# Nanobody design against the SprT-like protein

The target was Protein SprT-like from Staphylococcus saprophyticus subsp. saprophyticus.

Target sequence: MIQMDNSALQKLTETISLKYFKMPFKHKAYFNKRLRTTGGRYLLSSHNIEVNEKQFAKFGESAIIDIIKHELCHYHLHLQKKGYQHKDKDFKRLCQQTGAPRFCSAIEKYEDRVNYIYQCQKCASRFPRIRKVDTNKMVCGKCNGKLKELNN

Starting nanobody, numbered sequentially along the chain: DVQLVESGGGLVQAGGSLRLSCAASGFTGKDLIMYWGRQAPGKGREWVSGIFVNFGVAYYADSVKGRFTISRDNAKNTLYLQMNNLKPEDTALYYCARYVGKGVELVYWGQGTQVTVSS

All structures and binding effects here were predicted by computation, not measured in experiments.

## 1. Y99L

Y99L replaced the binder's CDR3 Tyr99, which only grazed target Phe59 and Gly60. Predicted binding was probably weaker, and the starting design remained the parent. Leu99 reached target Ile2, but contacts lost by binder Asp31, Trp47 and Phe55 may have outweighed that.

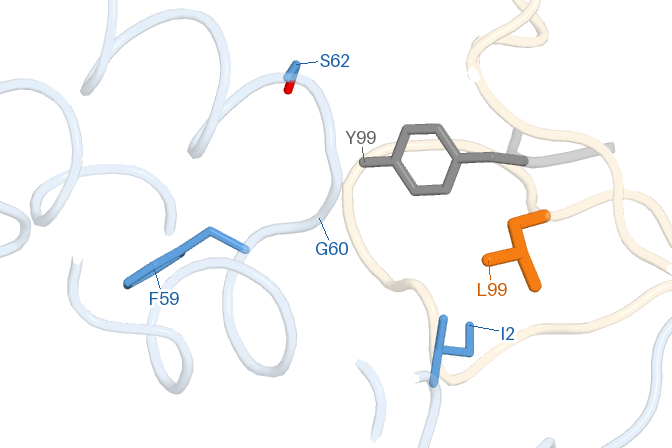
Y99L, with the old side chain gray, the new one orange, and target Ile2, Phe59, Gly60 and Ser62 blue. These views use one predicted model apiece and draw its polar contacts as dashes; the text follows the consensus of the predictions, so the two can differ.

## 2. K102R, V104S, E105Y

These changes fell in CDR3, where Lys102 rested on target Tyr110, Val104 had no steady partner, and Glu105 touched target Lys142 and made a backbone hydrogen bond to Gly141. The candidate was predicted to be tolerated but was not kept. Arg102 added a salt bridge to target Asp66, Ser104 met Phe127, and Tyr105 reached Met1. Binder Asp31 also approached Asp66, so repulsion may have offset the additions.

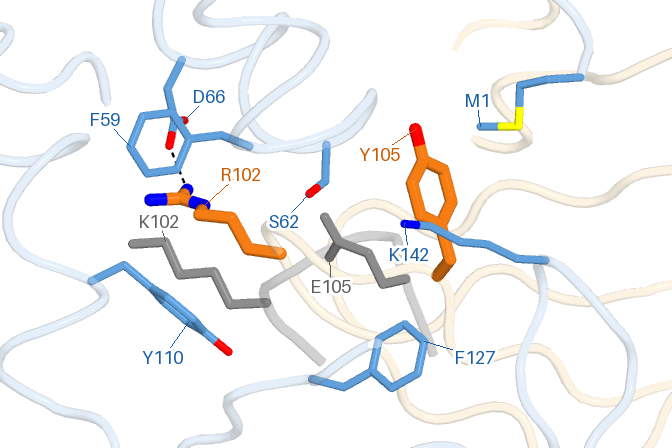
E105Y and K102R with target Met1, Asp66, Tyr110 and Lys142.

## 3. Y35W

Y35W enlarged CDR1 Tyr35, which lay against target Ile2 and hydrogen-bonded to Glu61. The result was a predicted loss, and the parent stayed. No reliable pose emerged; the indole may have fitted poorly where tyrosine's hydroxyl had reached the carboxylate.

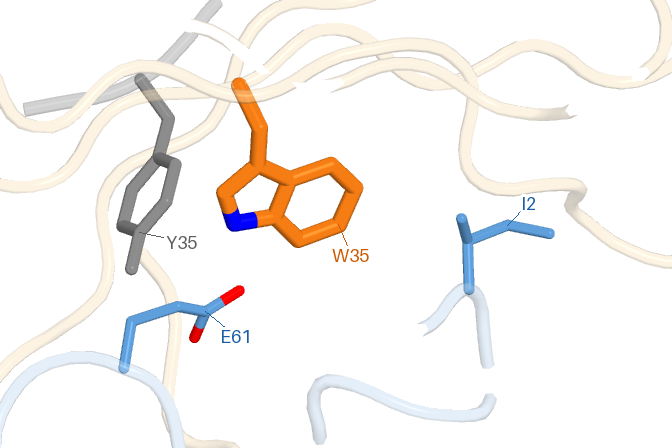
Y35W with target Ile2 and Glu61.

## 4. E105W

Binder Glu105, which contacted target Gly141 and Lys142, became tryptophan. Predicted binding was essentially unchanged, so the parent stood. Trp105 hydrogen-bonded to the backbone of target Ala57 and lay against Gly60, Glu61 and Phe127, perhaps only compensating for lost contacts, including the Gly141 bond.

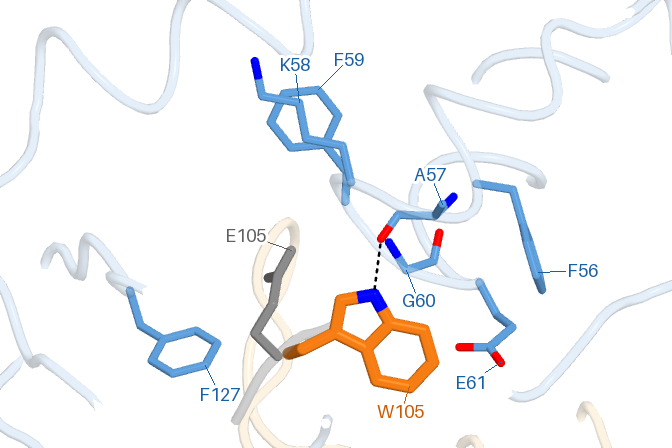
E105W with target Ala57, Gly60, Glu61 and Phe127.

## 5. I33V

I33V trimmed CDR1 Ile33, which leaned on target Glu61. This candidate outperformed the parent in silico and replaced it. Val33 kept that contact, while binder Leu32 met target Ser62 and Ile65, and binder Asn54 made a backbone hydrogen bond to target Lys19. The smaller side chain probably let the neighbouring loops settle.

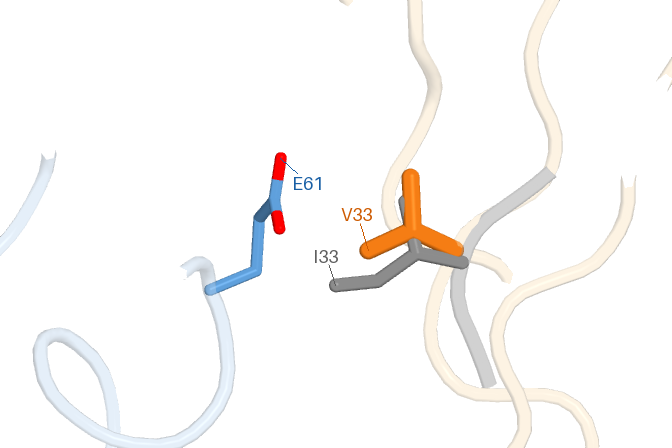
I33V with target Glu61, the old binder overlaid on the new pose.

## 6. V107Y

V107Y replaced CDR3 Val107, which had no steady target contact. The change was neutral in silico and was dropped. Tyr107 touched target Gly141, but the loss of hydrogen bonds from binder Asn54 and Tyr59 may have cancelled any benefit.

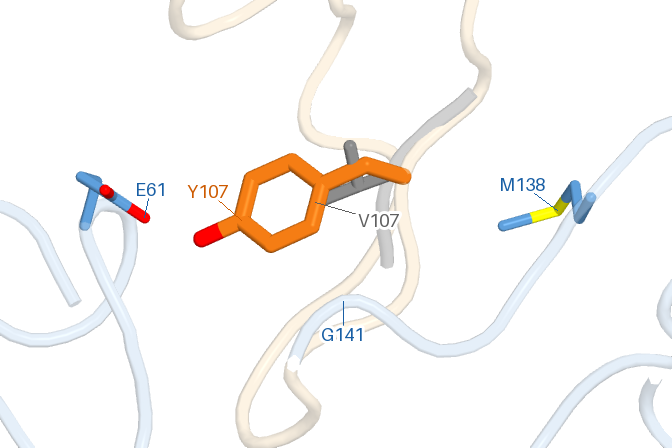
V107Y with target Glu61, Met138 and Gly141.

## 7. F55A

F55A removed the ring of CDR2 Phe55, which sat among target Leu12, Thr15, Ile16, Lys19, Tyr20 and Ile65. A large predicted loss ruled it out. The complex could not be modelled confidently, suggesting that the ring anchored the binder on this largely nonpolar helical surface.

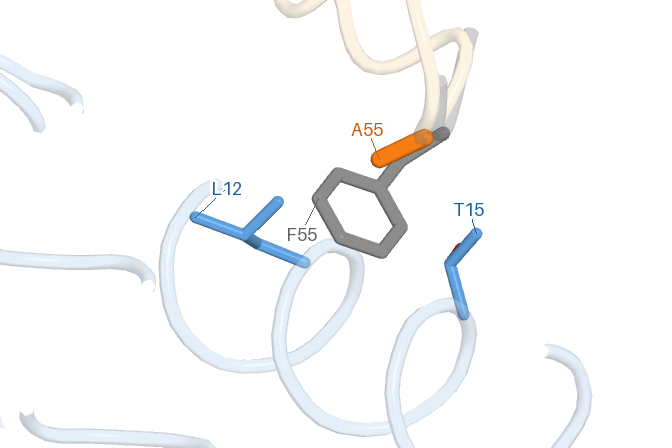
F55A with target Leu12 and Thr15.

## 8. G103N

CDR3 Gly103, in marginal contact with target Tyr110, became asparagine. Predicted binding stayed level, and glycine was retained. Asn103 hydrogen-bonded to the backbone of target Pro128 and touched Arg129, possibly balanced by reduced packing at binder Leu32, Phe52 and Tyr59.

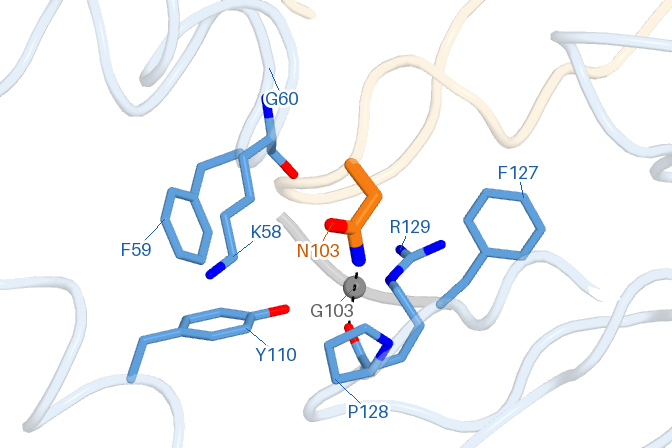
G103N with target Tyr110, Pro128 and Arg129.

## 9. G101R, E105W, L106I

In this parent, CDR3 Gly101 and Leu106 had no steady partners, and Glu105 only brushed target Phe127 and Arg129. Changing all three was predicted to be highly damaging, and none was carried forward. There was no dependable pose to explain why, although replacing glycine with bulky arginine could have distorted the loop.

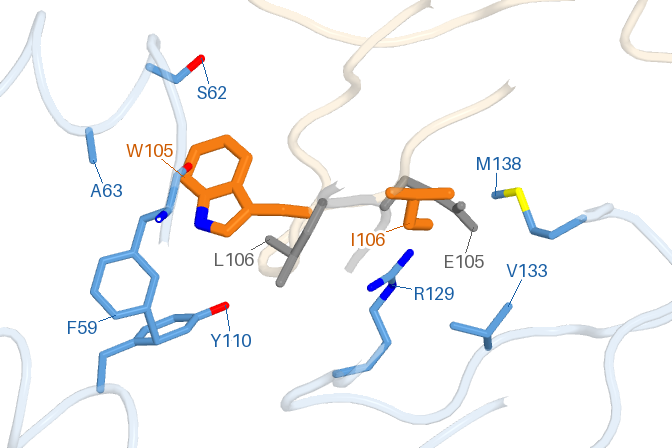
E105W and L106I with target Phe59, Tyr110, Arg129 and Met138.

## 10. Y99E, G103Y, V104S

Each replaced CDR3 residue made only glancing contact: Tyr99 with target Phe59, Glu61 and Ser62, Gly103 with Tyr110, and Val104 with Arg129. The candidate underperformed in silico and was discarded. In a shifted pose, Tyr103 hydrogen-bonded to target Asp66 and Ser104 to target Arg129. Glu99 bonded to the backbone of target Glu61 and Ser62 but brought its charge near Glu61, which lost its bond to binder Tyr35. Repulsion was a plausible cause.

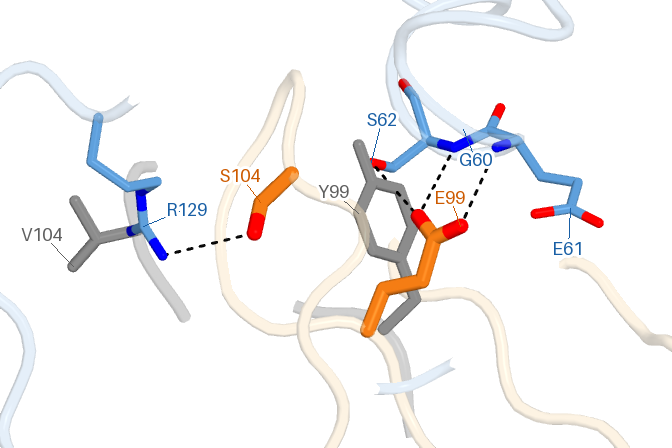
Y99E and V104S with target Gly60, Glu61, Ser62 and Arg129.

## 11. G26D, F52I, L106S

Of the binder residues changed, Gly26 in CDR1 and Leu106 lacked steady contacts, whereas CDR2 Phe52 pressed against target Met4, Leu12, Glu61, Ile64 and Ile65. The combination was predicted to be tolerated, leaving the parent in place. Asp26 stayed unengaged, and Ile52 kept only Leu12 and Glu61. New hydrogen bonds from Ser106 to target Arg129 and Val139 may have compensated.

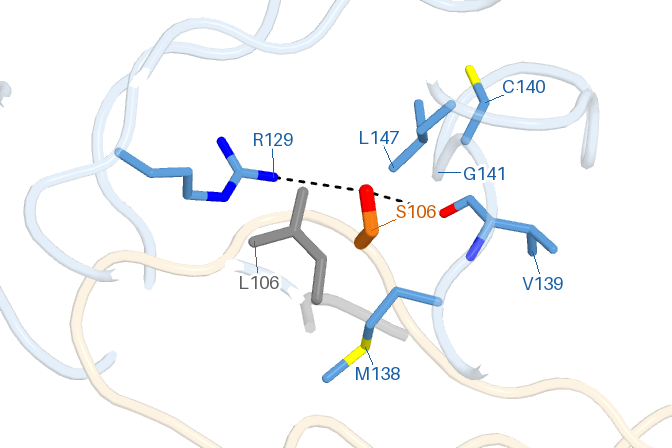
L106S with target Arg129, Met138 and Val139.

## 12. Y99Q, K102R, L106I

Before these changes, binder Tyr99 skimmed the target around Glu61, Lys102 formed a salt bridge with target Asp66, and Leu106 was unengaged. No clear predicted gain or loss followed, and the parent was kept. Gln99 remained peripheral, while Ile106 nestled among target Phe127, Arg129, Val133, Met138 and Leu147. Arg102 traded the salt bridge for hydrogen bonds to target Ser62 and Arg129, and binder Leu32 lost its packing, so the effects may have cancelled.

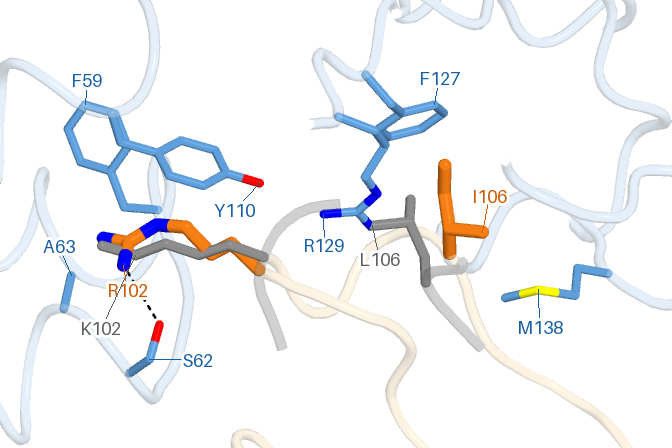
L106I and K102R with target Ser62, Tyr110, Phe127, Arg129 and Met138.

## 13. Y35I, K102N, G103K

This candidate altered binder Tyr35, which contacted target Ile2 and Glu61, Lys102, paired with target Asp66, and Gly103, near target Tyr110. Predicted binding was far weaker, and the changes were rejected. No trustworthy pose was found. Removing the partners of both target acids was a possible cause, but no change was isolated.

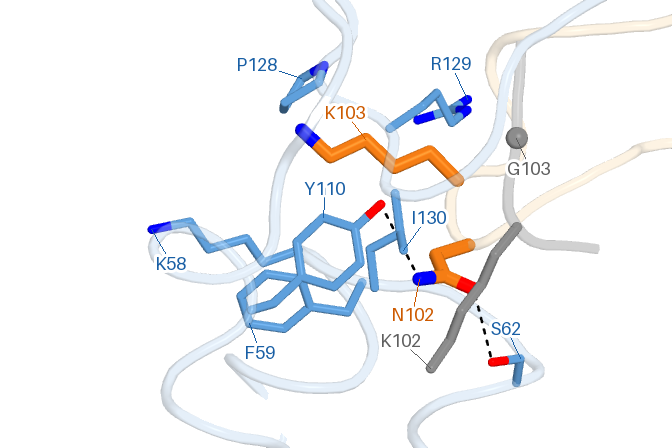
K102N and G103K with target Phe59, Ser62, Tyr110 and Arg129.

## 14. Y99N, G103Y, V104S

Binder Tyr99, Gly103 and Val104, lightly touching the target around Glu61, Tyr110 and Arg129 respectively, were changed again. A predicted gain made this candidate the parent. Asn99 had no steady contact. Tyr103 lay against target Ser62, Ala63, Ile107 and Tyr110 and hydrogen-bonded to Asp66, while Ser104 bonded to target Arg129. Candidate 10 differed only at position 99, so asparagine suited this setting better than glutamate, probably because it put no negative charge beside target Glu61.

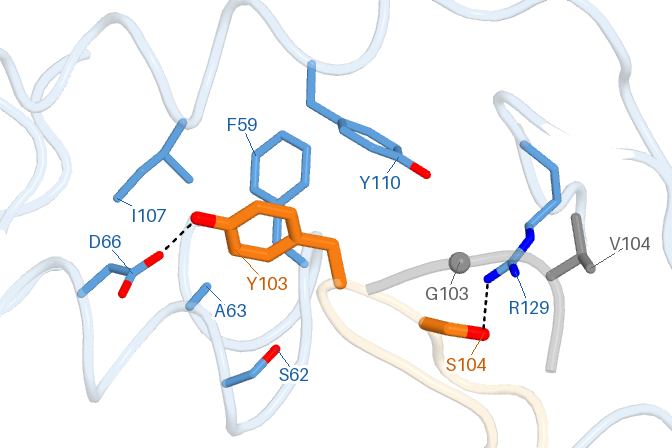
G103Y and V104S with target Ser62, Asp66, Tyr110 and Arg129.

## 15. K30Y, F52H, L106W

The changes affected CDR1 Lys30, which grazed target Tyr20, Phe52, seated by target Leu12 and Ile65, and Leu106, now against target Phe127, Val133 and Leu147. The candidate badly underperformed in silico and was set aside. Without a reliable pose the cause was uncertain: histidine may have been too polar for its site, or tryptophan too large.

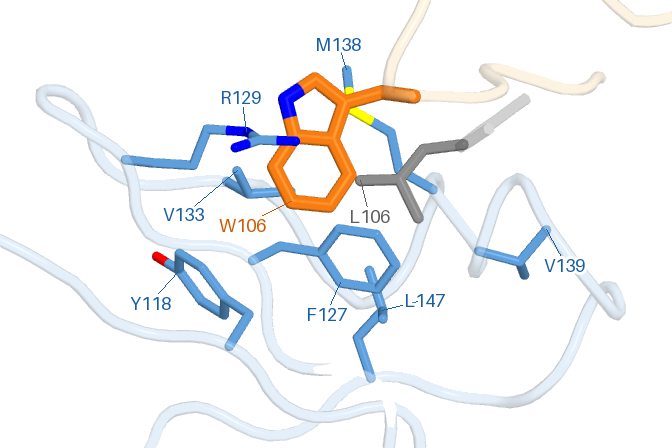
L106W with target Phe127, Val133, Met138 and Leu147.

## 16. K30M, N54G, V57W

Binder Lys30, near target Tyr20, was changed along with CDR2 Asn54, whose backbone bonded to target Lys19, and Val57, which rested on target Lys11 and Leu12. The predicted loss was large, and the parent stayed. The binder could not be placed with confidence. Trp57 may have crowded the target helix, or Gly54 may have loosened CDR2.

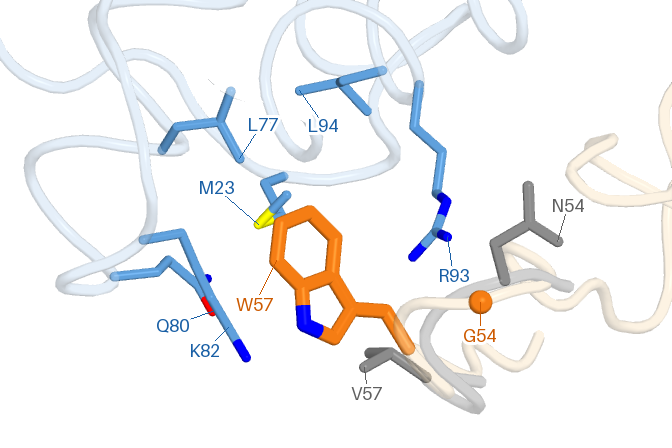
V57W and N54G with target Met23, Leu77, Gln80 and Arg93, the old binder overlaid on the new pose.

## 17. E105W, L106I, V107L

In the parent's CDR3, Glu105 touched target Phe127 and formed a salt bridge with Lys142, Leu106 met target Phe127, Val133 and Leu147, and Val107 brushed target Met138, Val139 and Gly141. With all three changed, predicted binding was stronger, and the candidate was kept. Trp105 spanned target Phe56, Ala57, Gly60, Phe127 and Lys142, while Ile106 added target Arg129 and Met138. The backbones of Trp105 and Leu107 paired with target Gly141 and Val139. Since E105W was neutral alone and accompanied L106I in candidate 9, the benefit probably depended on the surrounding loop.

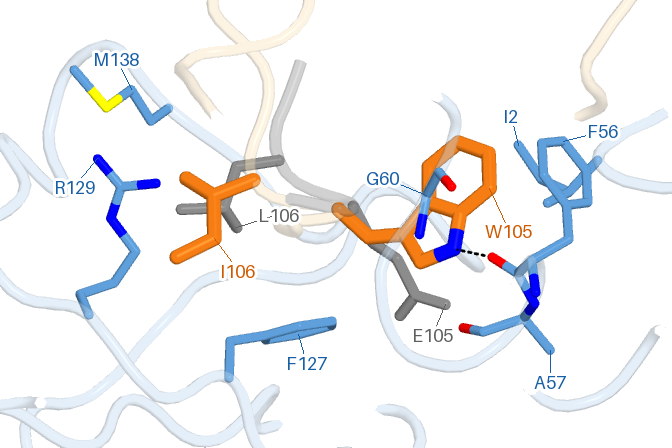
E105W and L106I with target Phe56, Ala57, Phe127, Arg129 and Met138.

## Final design and target preferences

Candidate 17 was the best overall, carrying I33V, Y99N, G103Y, V104S, E105W, L106I and V107L. Its predicted binding was far stronger than the starting design's, with moderate confidence in the modelled interface.

Final sequence: DVQLVESGGGLVQAGGSLRLSCAASGFTGKDLVMYWGRQAPGKGREWVSGIFVNFGVAYYADSVKGRFTISRDNAKNTLYLQMNNLKPEDTALYYCARNVGKYSWILYWGQGTQVTVSS

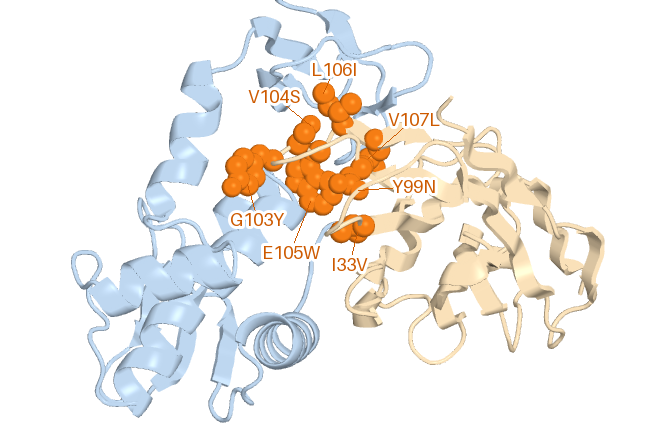
The final complex, with the target pale blue, the binder pale orange and the changed side chains as orange spheres.

The predictions favored a binder that gripped two regions. On the helices around target Leu12 and Ile65, they favored an aromatic ring at binder position 55, a hydrophobic side chain at 52, and compact valines at 33 and, less certainly, 57. In CDR3, they favored Lys102 and Tyr103 facing target Asp66, a small polar residue at 104, and tryptophan at 105 bridging to the second region around target Phe127. There, aliphatic residues at 106 and 107 supplied packing and backbone pairing. Most of these CDR3 preferences were seen only in combination.

The predictions argued against removing the ring at binder position 55, placing an acid at 99, or replacing Tyr35, although that tyrosine had no steady contact in the final model. Arginine at 101, histidine at 52 and tryptophan at 57 or 106 also warranted caution, each having appeared only in a combination with a large predicted loss.